The target is a thiamine-binding protein domain-containing protein from the Terrabacteria group.

Target sequence: MGLLSRPQTGGLRGNRTVVNTCRVEFVIEPFSDGQPGAHVLAGISAIEAQGLMVAMGPFGSVVEGPTEAVSDAISSMVKSAMADGANRVLVEVTTAP

Starting binder: ESYRRRAREILRHVLYWIRENGLPEDYSHESFVEALRRKLERLPGFSPEDEEEVARLLRRFRELLRARDEDPEEFERIFNELKEELQ

Backbone model:
């Protein structure tokens, strides 16, 4: 099937140029005593490789930024964490303040 | 059962975090304990039967944090007691 979609100028009418940002809080399990395990570091490194900053804390980690960039980074994080032994990844996405 | 196992895992993680890192700069003792309480109460399976035990453990964590600032011997004593209890 070779039917290509044409740009629909009418469908873009009234668009506002708003940079969407989000905040993602995430936890990569299993938990380690005191220090992050290899699976956690792999996940965080995958996010940092995308140019985003991760804030680690006792209750989980946080990344904020443009929604598309953060979404791509979370995809990479899940892959890397699972490859290195994560058995659960919890992700909460909210609008940025 | 599943709730209590998960809660113990979180409490052990936080116990060792405090030993290694202390409190993050944006937390007071009170706000840290409150954040921990919320984390435990939001876990699936939390019930009124768990409230008293959670409250007791959080009081011990508050004492641990106070001792960390004031009395290293008391900190070690409380840390070791919590370590045993949570395992």

Every structure and binding outcome here is a prediction, with no laboratory measurement behind it.

What does R6N+P24A do to the starting design? Arg6, on the binder's first helix, forms a salt bridge with the target's Glu29 but also lies near the like-charged target Arg88. The binder's Pro24, in a loop, rests against target Pro58. Computed binding stays about level, and the starting design remains the parent, the design on which the next step builds. Asn6 hydrogen-bonds to Arg88 and touches target Leu90, while Ala24 makes no lasting contact. The gains and losses may simply cancel.

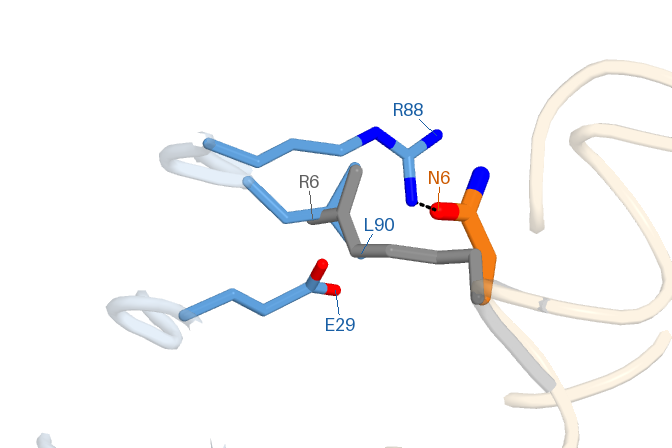
R6N beside target Glu29, Arg88 and Leu90, with the old side chain in gray, the new one in orange and target residues in blue. The close-ups each come from a single predicted structure, whose polar contacts are dashed; the discussion ignores those that don't recur across predictions.

How does L36H fare? Leu36, on the binder's second helix, lies against Phe59 in a target loop. Computed binding goes down, and the change is dropped. The variant has no reliable bound pose, so its contacts cannot be read, but a polar histidine is plausibly a poorer partner than leucine for a hydrophobic ring.

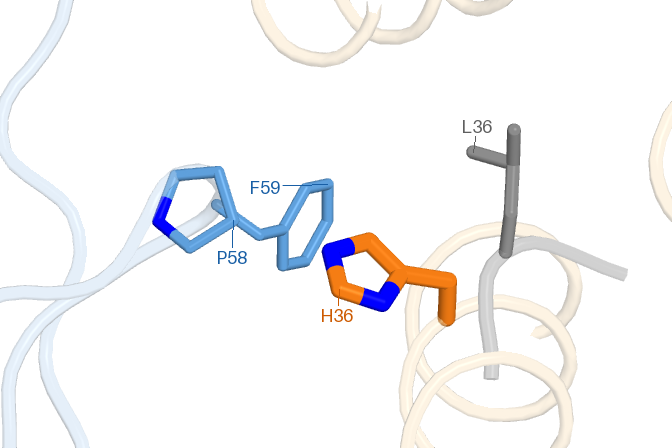
L36H with target Pro58 and Phe59.

What about F32N, a turn earlier on that helix? The binder's Phe32 covers both Pro58 and Phe59 of the target. This step lowers computed binding and is set aside. Again the binder cannot be placed with confidence. A small amide probably cannot replace the broad nonpolar face of phenylalanine.

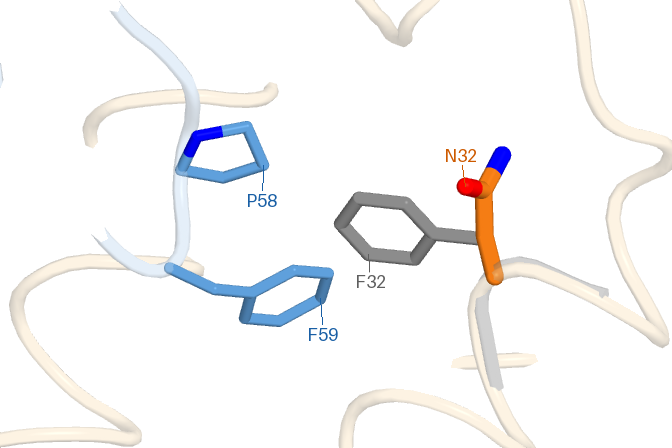
F32N, overlaid on the parent's pose, with target Pro58 and Phe59.

What happens with E9A? Glu9, on the binder's first helix, only grazes target Phe31. Computed binding goes up, and this variant becomes the parent. Ala9 itself just brushes target Val27 and Glu29, but its neighbours shift: binder Arg6 and Ile10 now lie against Leu90, Arg6 is clear of Arg88, and binder Arg12 pairs with Glu29. Removing a long acidic side chain near the acidic Glu29 may let the helix settle more comfortably onto the target's strands.

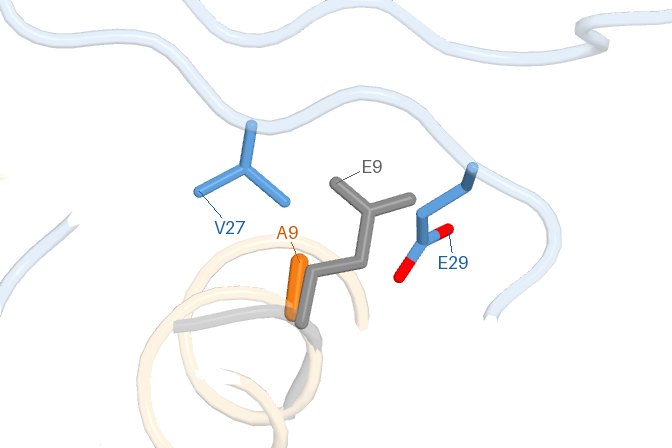
E9A with target Val27 and Glu29.

Where does R12E+V14Y lead? In the parent, Arg12 has its salt bridge to target Glu29 and leans on Phe31, while Val14 touches target Phe59. Computed binding goes down sharply, and neither change is kept. No dependable pose emerges. Glu12 could repel Glu29, and tyrosine could be too large for the valine's space, but this step cannot separate the two effects.

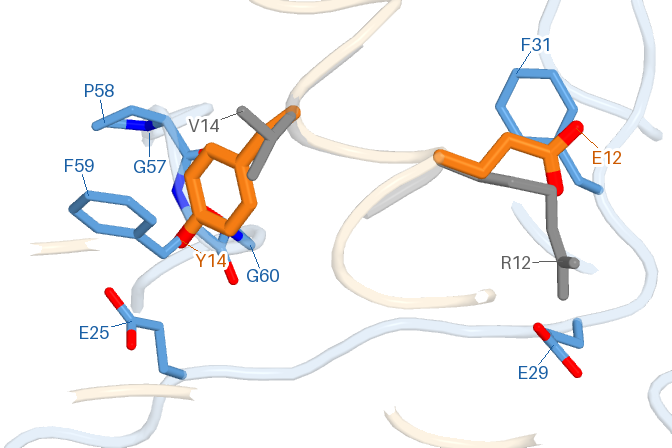
R12E+V14Y, overlaid on the parent's pose, near target Glu29, Phe31, Pro58 and Phe59.

What comes of H13R? The binder's His13 sits against target Val27, Pro58, Phe59 and Gly60, and hydrogen-bonds to the backbone of Gly57 and Gly60. Computed binding hardly moves, so the parent stays. Arg13 lies against Phe31 instead, and the binder's Arg12 and Lys39 lose their salt bridges to Glu29 and Glu92. The contacts do not explain why so much rearrangement costs so little.

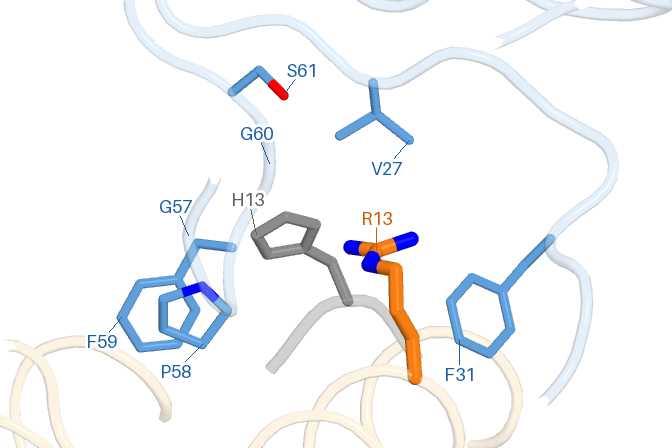
H13R with target Val27, Phe31 and the stretch from Gly57 to Ser61.

And R12K+L36N? These changes replace the binder's arginine at Glu29 and Phe31 and its leucine at Phe59. The result is a drop in computed binding, and the pair is discarded. The pose is too uncertain to interpret. Lysine preserves the positive charge, so suspicion falls more naturally on the polar Asn36, in line with L36H, though Lys12 may also contribute.

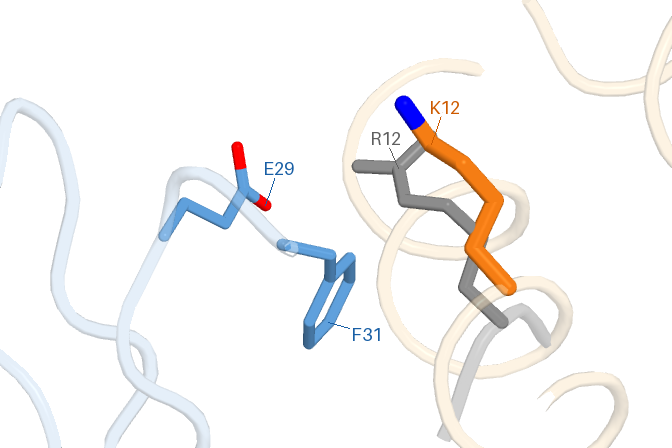
R12K with target Glu29 and Phe31.

How does the second helix respond to F32W+K39F? Phe32 is the binder's cover for Pro58 and Phe59, and Lys39 forms salt bridges with Glu25 and Glu92 on the target's strands. Computed binding falls a long way, leaving the parent in place. There is no trustworthy pose. Phenylalanine cannot pair with the glutamates and tryptophan may crowd the loop, so either change could be responsible.

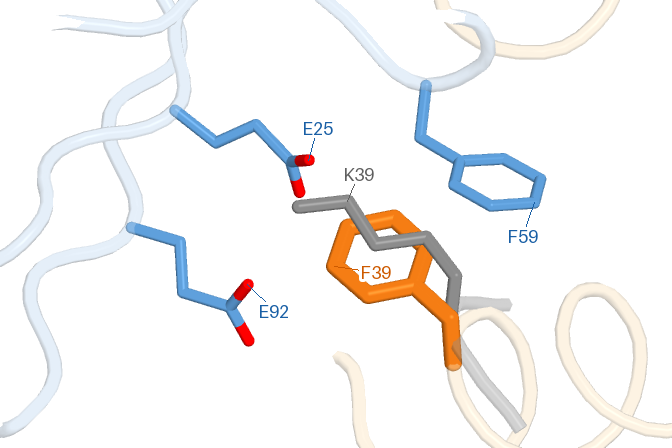
K39F, overlaid on the parent's pose, with target Glu25, Phe59 and Glu92.

What is the effect of R5T+R6Y? The binder's Arg5 presses against target Arg88, positive charge beside positive charge, and its Arg6 touches Leu90. Computed binding goes up by a large margin, and both changes enter the new parent. Thr5 makes only light contact with Arg88, and Tyr6 lies on Leu90. Relief of charge repulsion and an aromatic face against the leucine are both likely benefits, although neither change is tested alone.

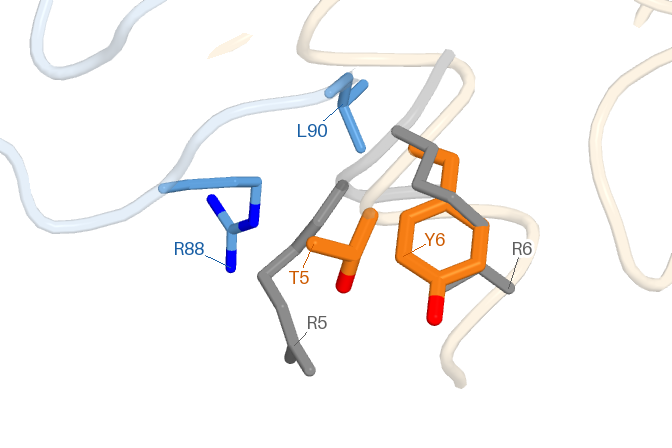
R5T+R6Y with target Arg88 and Leu90.

What does F32Q do in this parent? Phe32 still spans the target's Pro58 and Phe59. Down goes computed binding, steeply, and the change is rejected. The variant cannot be placed reliably on the target. Glutamine reaches farther than asparagine, but it too offers a polar tip where the loop appears to favor a nonpolar surface.

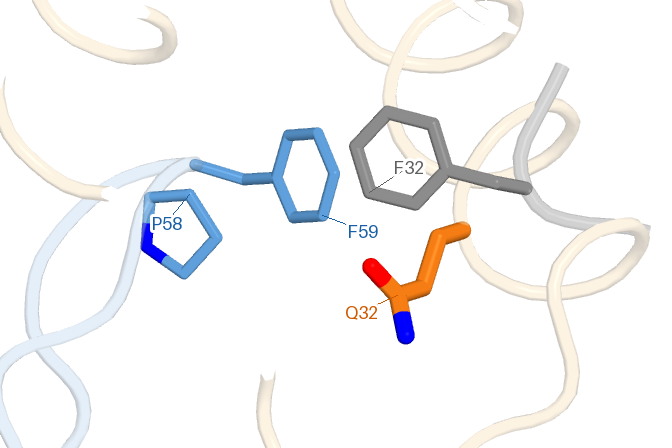
F32Q with target Pro58 and Phe59.

How about A9F? The binder's Ala9 is in only faint contact with target Val27, Glu29, Phe31 and Leu90. Computed binding goes down, so alanine stays. Phe9 does make fuller contact, with Glu29, Arg88 and Leu90, and binder His13 gains a hydrogen bond to the backbone of Pro58. More contact need not be better: the ring lies partly against charged side chains and may crowd them. Alanine has now beaten both glutamate and phenylalanine here, which suggests that small size matters.

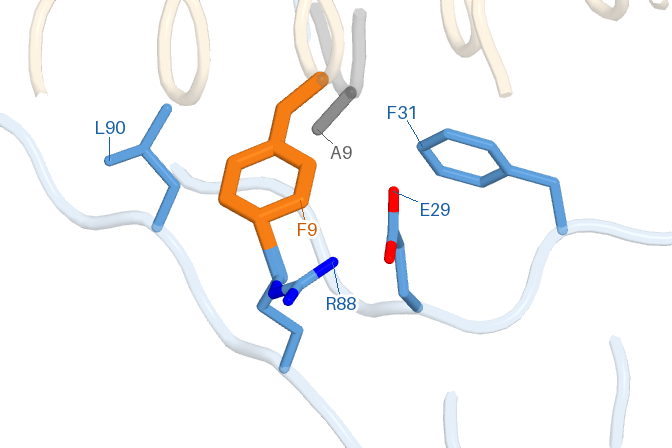
A9F with target Glu29, Phe31, Arg88 and Leu90.

What follows from A35L? Ala35, on the binder's second helix, sits against target Phe59. The step brings a large fall in computed binding and is not carried forward. Leu35 still touches Phe59, and binder Lys39 now meets that ring too while losing its salt bridge to Glu92. The space around Phe59 seems too snug for the extra bulk, even though leucine is hydrophobic.

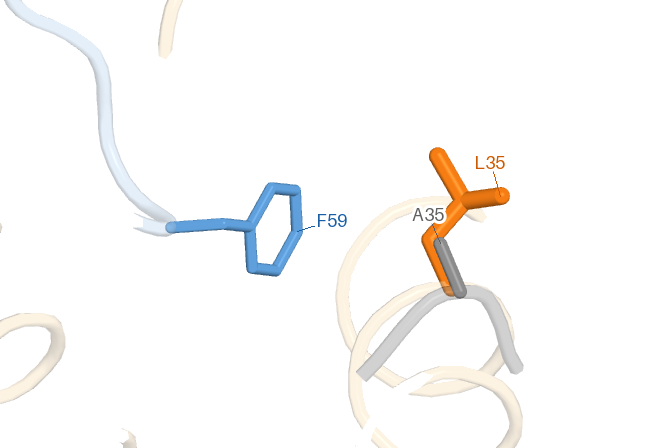
A35L with target Phe59.

Does E20V make a difference? Glu20, on the binder's first helix, only skims Gly34 in a target loop. Computed binding is essentially unchanged, and the parent keeps its glutamate. Val20 sits more closely against Gly34, but a glycine at the edge of the interface probably offers too little surface to reward it.

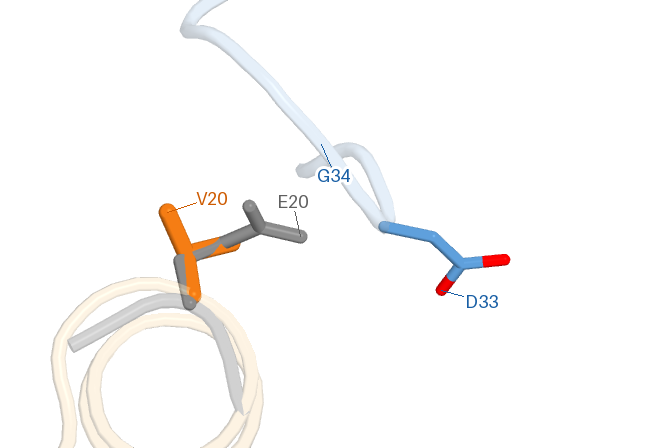
E20V with target Asp33 and Gly34.

How does F32I+R42Y turn out? Phe32 contacts Pro58 and Phe59, and Arg42, farther along the binder's second helix, forms a salt bridge with target Glu92. Computed binding goes down heavily, and the parent stands. Ile32 reaches Pro58 but not Phe59, Tyr42 finds no stable partner, and binder Ile10 comes off Leu90. Lost hydrophobic cover and a lost charge pair may both count.

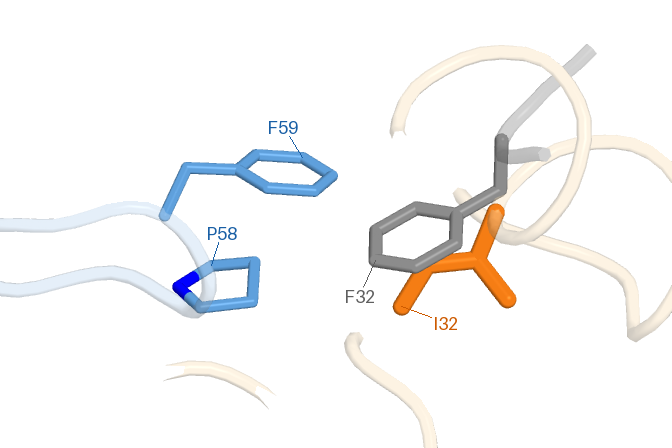
F32I with target Pro58 and Phe59.

What about V14H+R42N? The binder's Val14 rests on Phe59, and its Arg42 pairs with Glu92. A steep decline in computed binding rules this pair out. His14 turns to Pro58, touching it and hydrogen-bonding to its backbone, while binder His13 and Pro24 lose their contact with that proline. Asn42 has no persistent contact, and Ile10 trades Leu90 for Phe59. The new hydrogen bond seems a poor return for disturbed packing and a missing salt bridge, though the cost cannot be divided between the changes.

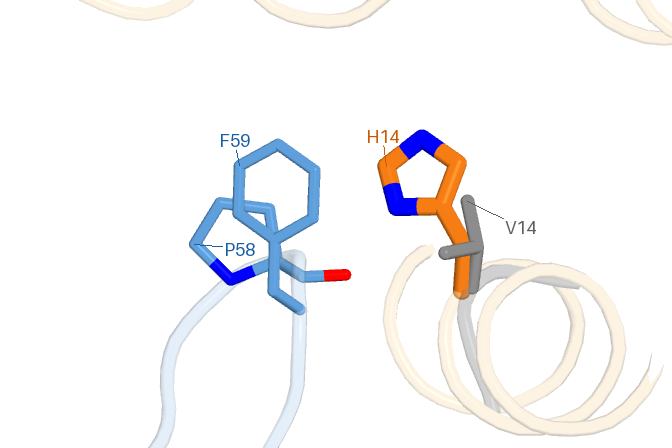
V14H with target Pro58 and Phe59.

What does F32V do on its own? It puts a small hydrophobic side chain in place of the binder's ring over Pro58 and Phe59. Computed binding goes far down, and Phe32 is retained. Val32 scarcely reaches Phe59 and no longer covers Pro58. Binder Tyr27 and Lys39 come into contact with Phe59, apparently without making up the loss. Being nonpolar is evidently not enough here, and the side chain probably needs reach and breadth too.

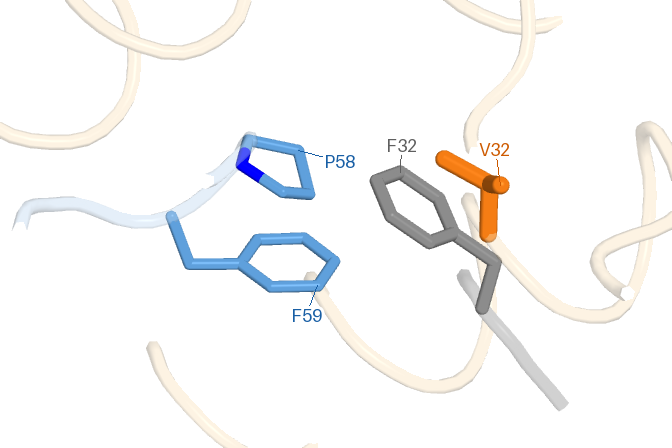
F32V with target Pro58 and Phe59.

Where does W17Y take the design? Trp17, on the binder's first helix, lies across target Met56, Gly57 and Pro58. Computed binding goes up, and the variant takes over as parent. Tyr17 keeps Gly57 and Pro58 but lets go of Met56. Elsewhere in the binder, Ile10 gains Val27, Lys39 gains Phe59, and His13 loses Pro58. The smaller ring may let the helices seat better while still giving the proline an aromatic partner.

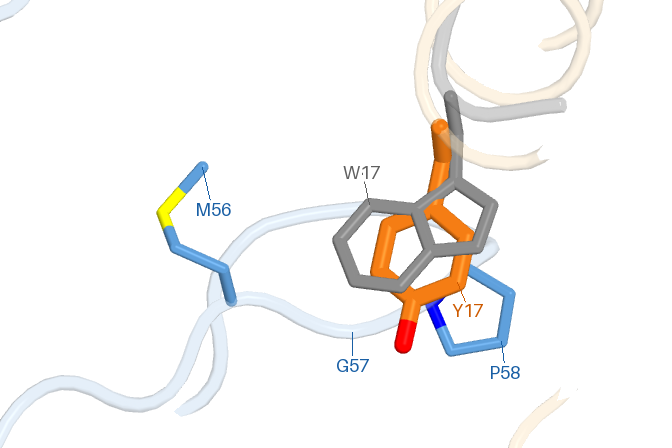
W17Y with target Met56, Gly57 and Pro58.

What happens with F32L+R42Q? Once more the binder residues are the phenylalanine on Pro58 and Phe59 and the arginine paired with Glu92. Computed binding drops, and both changes are left behind. Leu32 does reach both loop residues, but Gln42 makes no sustained contact, and Ile10 loses Val27. Leucine's better coverage may be why this fall is milder than with isoleucine or valine. The remaining cost could come from the missing ring, the missing salt bridge or both.

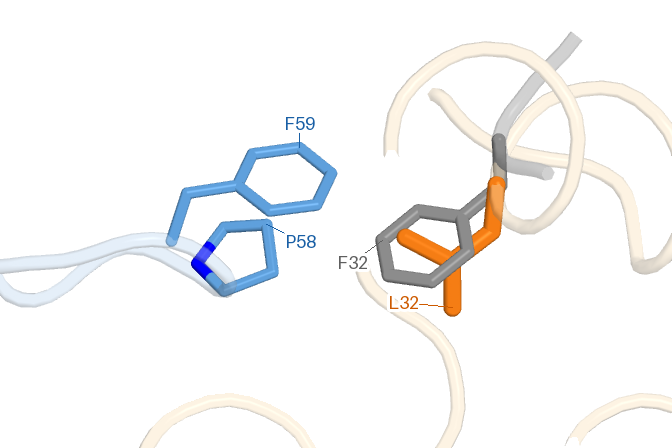
F32L with target Pro58 and Phe59.

What does H13R do in the current parent? Here the binder's His13 touches target Val27, Phe59 and Gly60 and hydrogen-bonds to the backbone of Gly57 and Gly60. Computed binding holds roughly steady, so histidine stays. Arg13 preserves all those contacts, adds Phe31 and hydrogen-bonds to Ser61, while binder Ile10 slips off Val27. Arginine appears able to do the same job, with no net gain from its extra contacts.

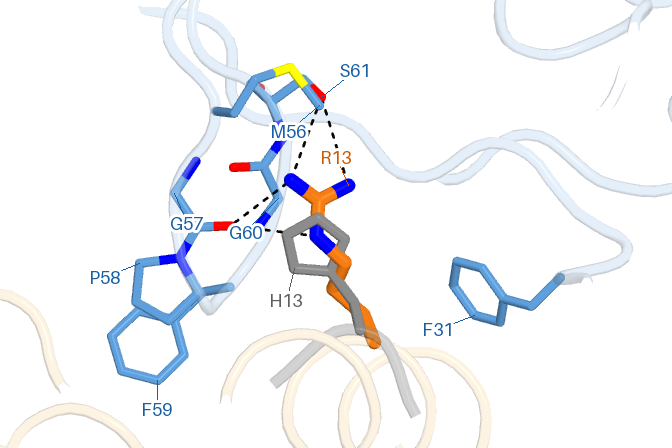
H13R with target Phe31 and the stretch from Met56 to Ser61.

The best design overall carries R5T+R6Y+E9A+W17Y. Its computed binding is far above that of the start, and its interface is predicted with confidence.

Final binder: ESYRTYARAILRHVLYYIRENGLPEDYSHESFVEALRRKLERLPGFSPEDEEEVARLLRRFRELLRARDEDPEEFERIFNELKEELQ

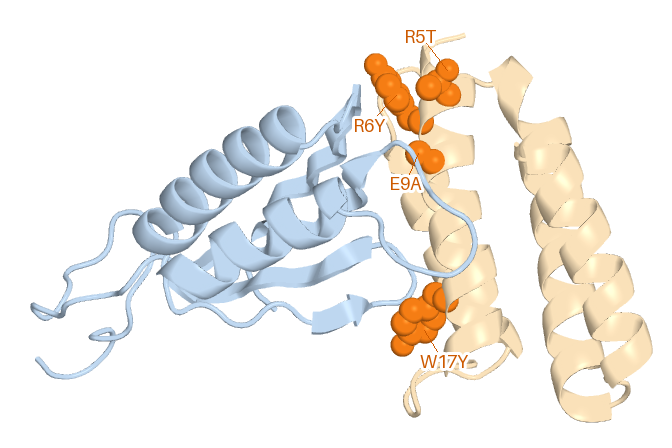
The final complex, with the target in pale blue, the binder in pale orange and the side chains that differ from the start as orange spheres.

So what does this target want? The predictions favor, above all, a close nonpolar fit around its Pro58 and Phe59. On the binder, that means a broad phenylalanine at position 32, leucine at 36, a small alanine at 35 and tyrosine rather than tryptophan at 17. Valine at 14 also belongs to this cluster, though it is only ever changed alongside another residue. Position 13 can be histidine or arginine, both able to hydrogen-bond to the target's backbone at Gly57 and Gly60.

Along the target's strands, the predictions favor a small residue at binder position 9, which leaves Ile10 against Val27 and Leu90, and the combination of a neutral Thr5 by Arg88 with an aromatic Tyr6 on Leu90. They also favor keeping positive charges opposite the target's glutamates: Arg12 at Glu29, Lys39 at Glu25 and Glu92, and Arg42 at Glu92. That evidence is less direct, since it comes from paired changes.

The things to avoid, by the same predictions, are polar residues at binder positions 32 and 36, a short side chain at 32, extra bulk at 9 and 35, and probably like charges facing the target's Arg88 or Glu29.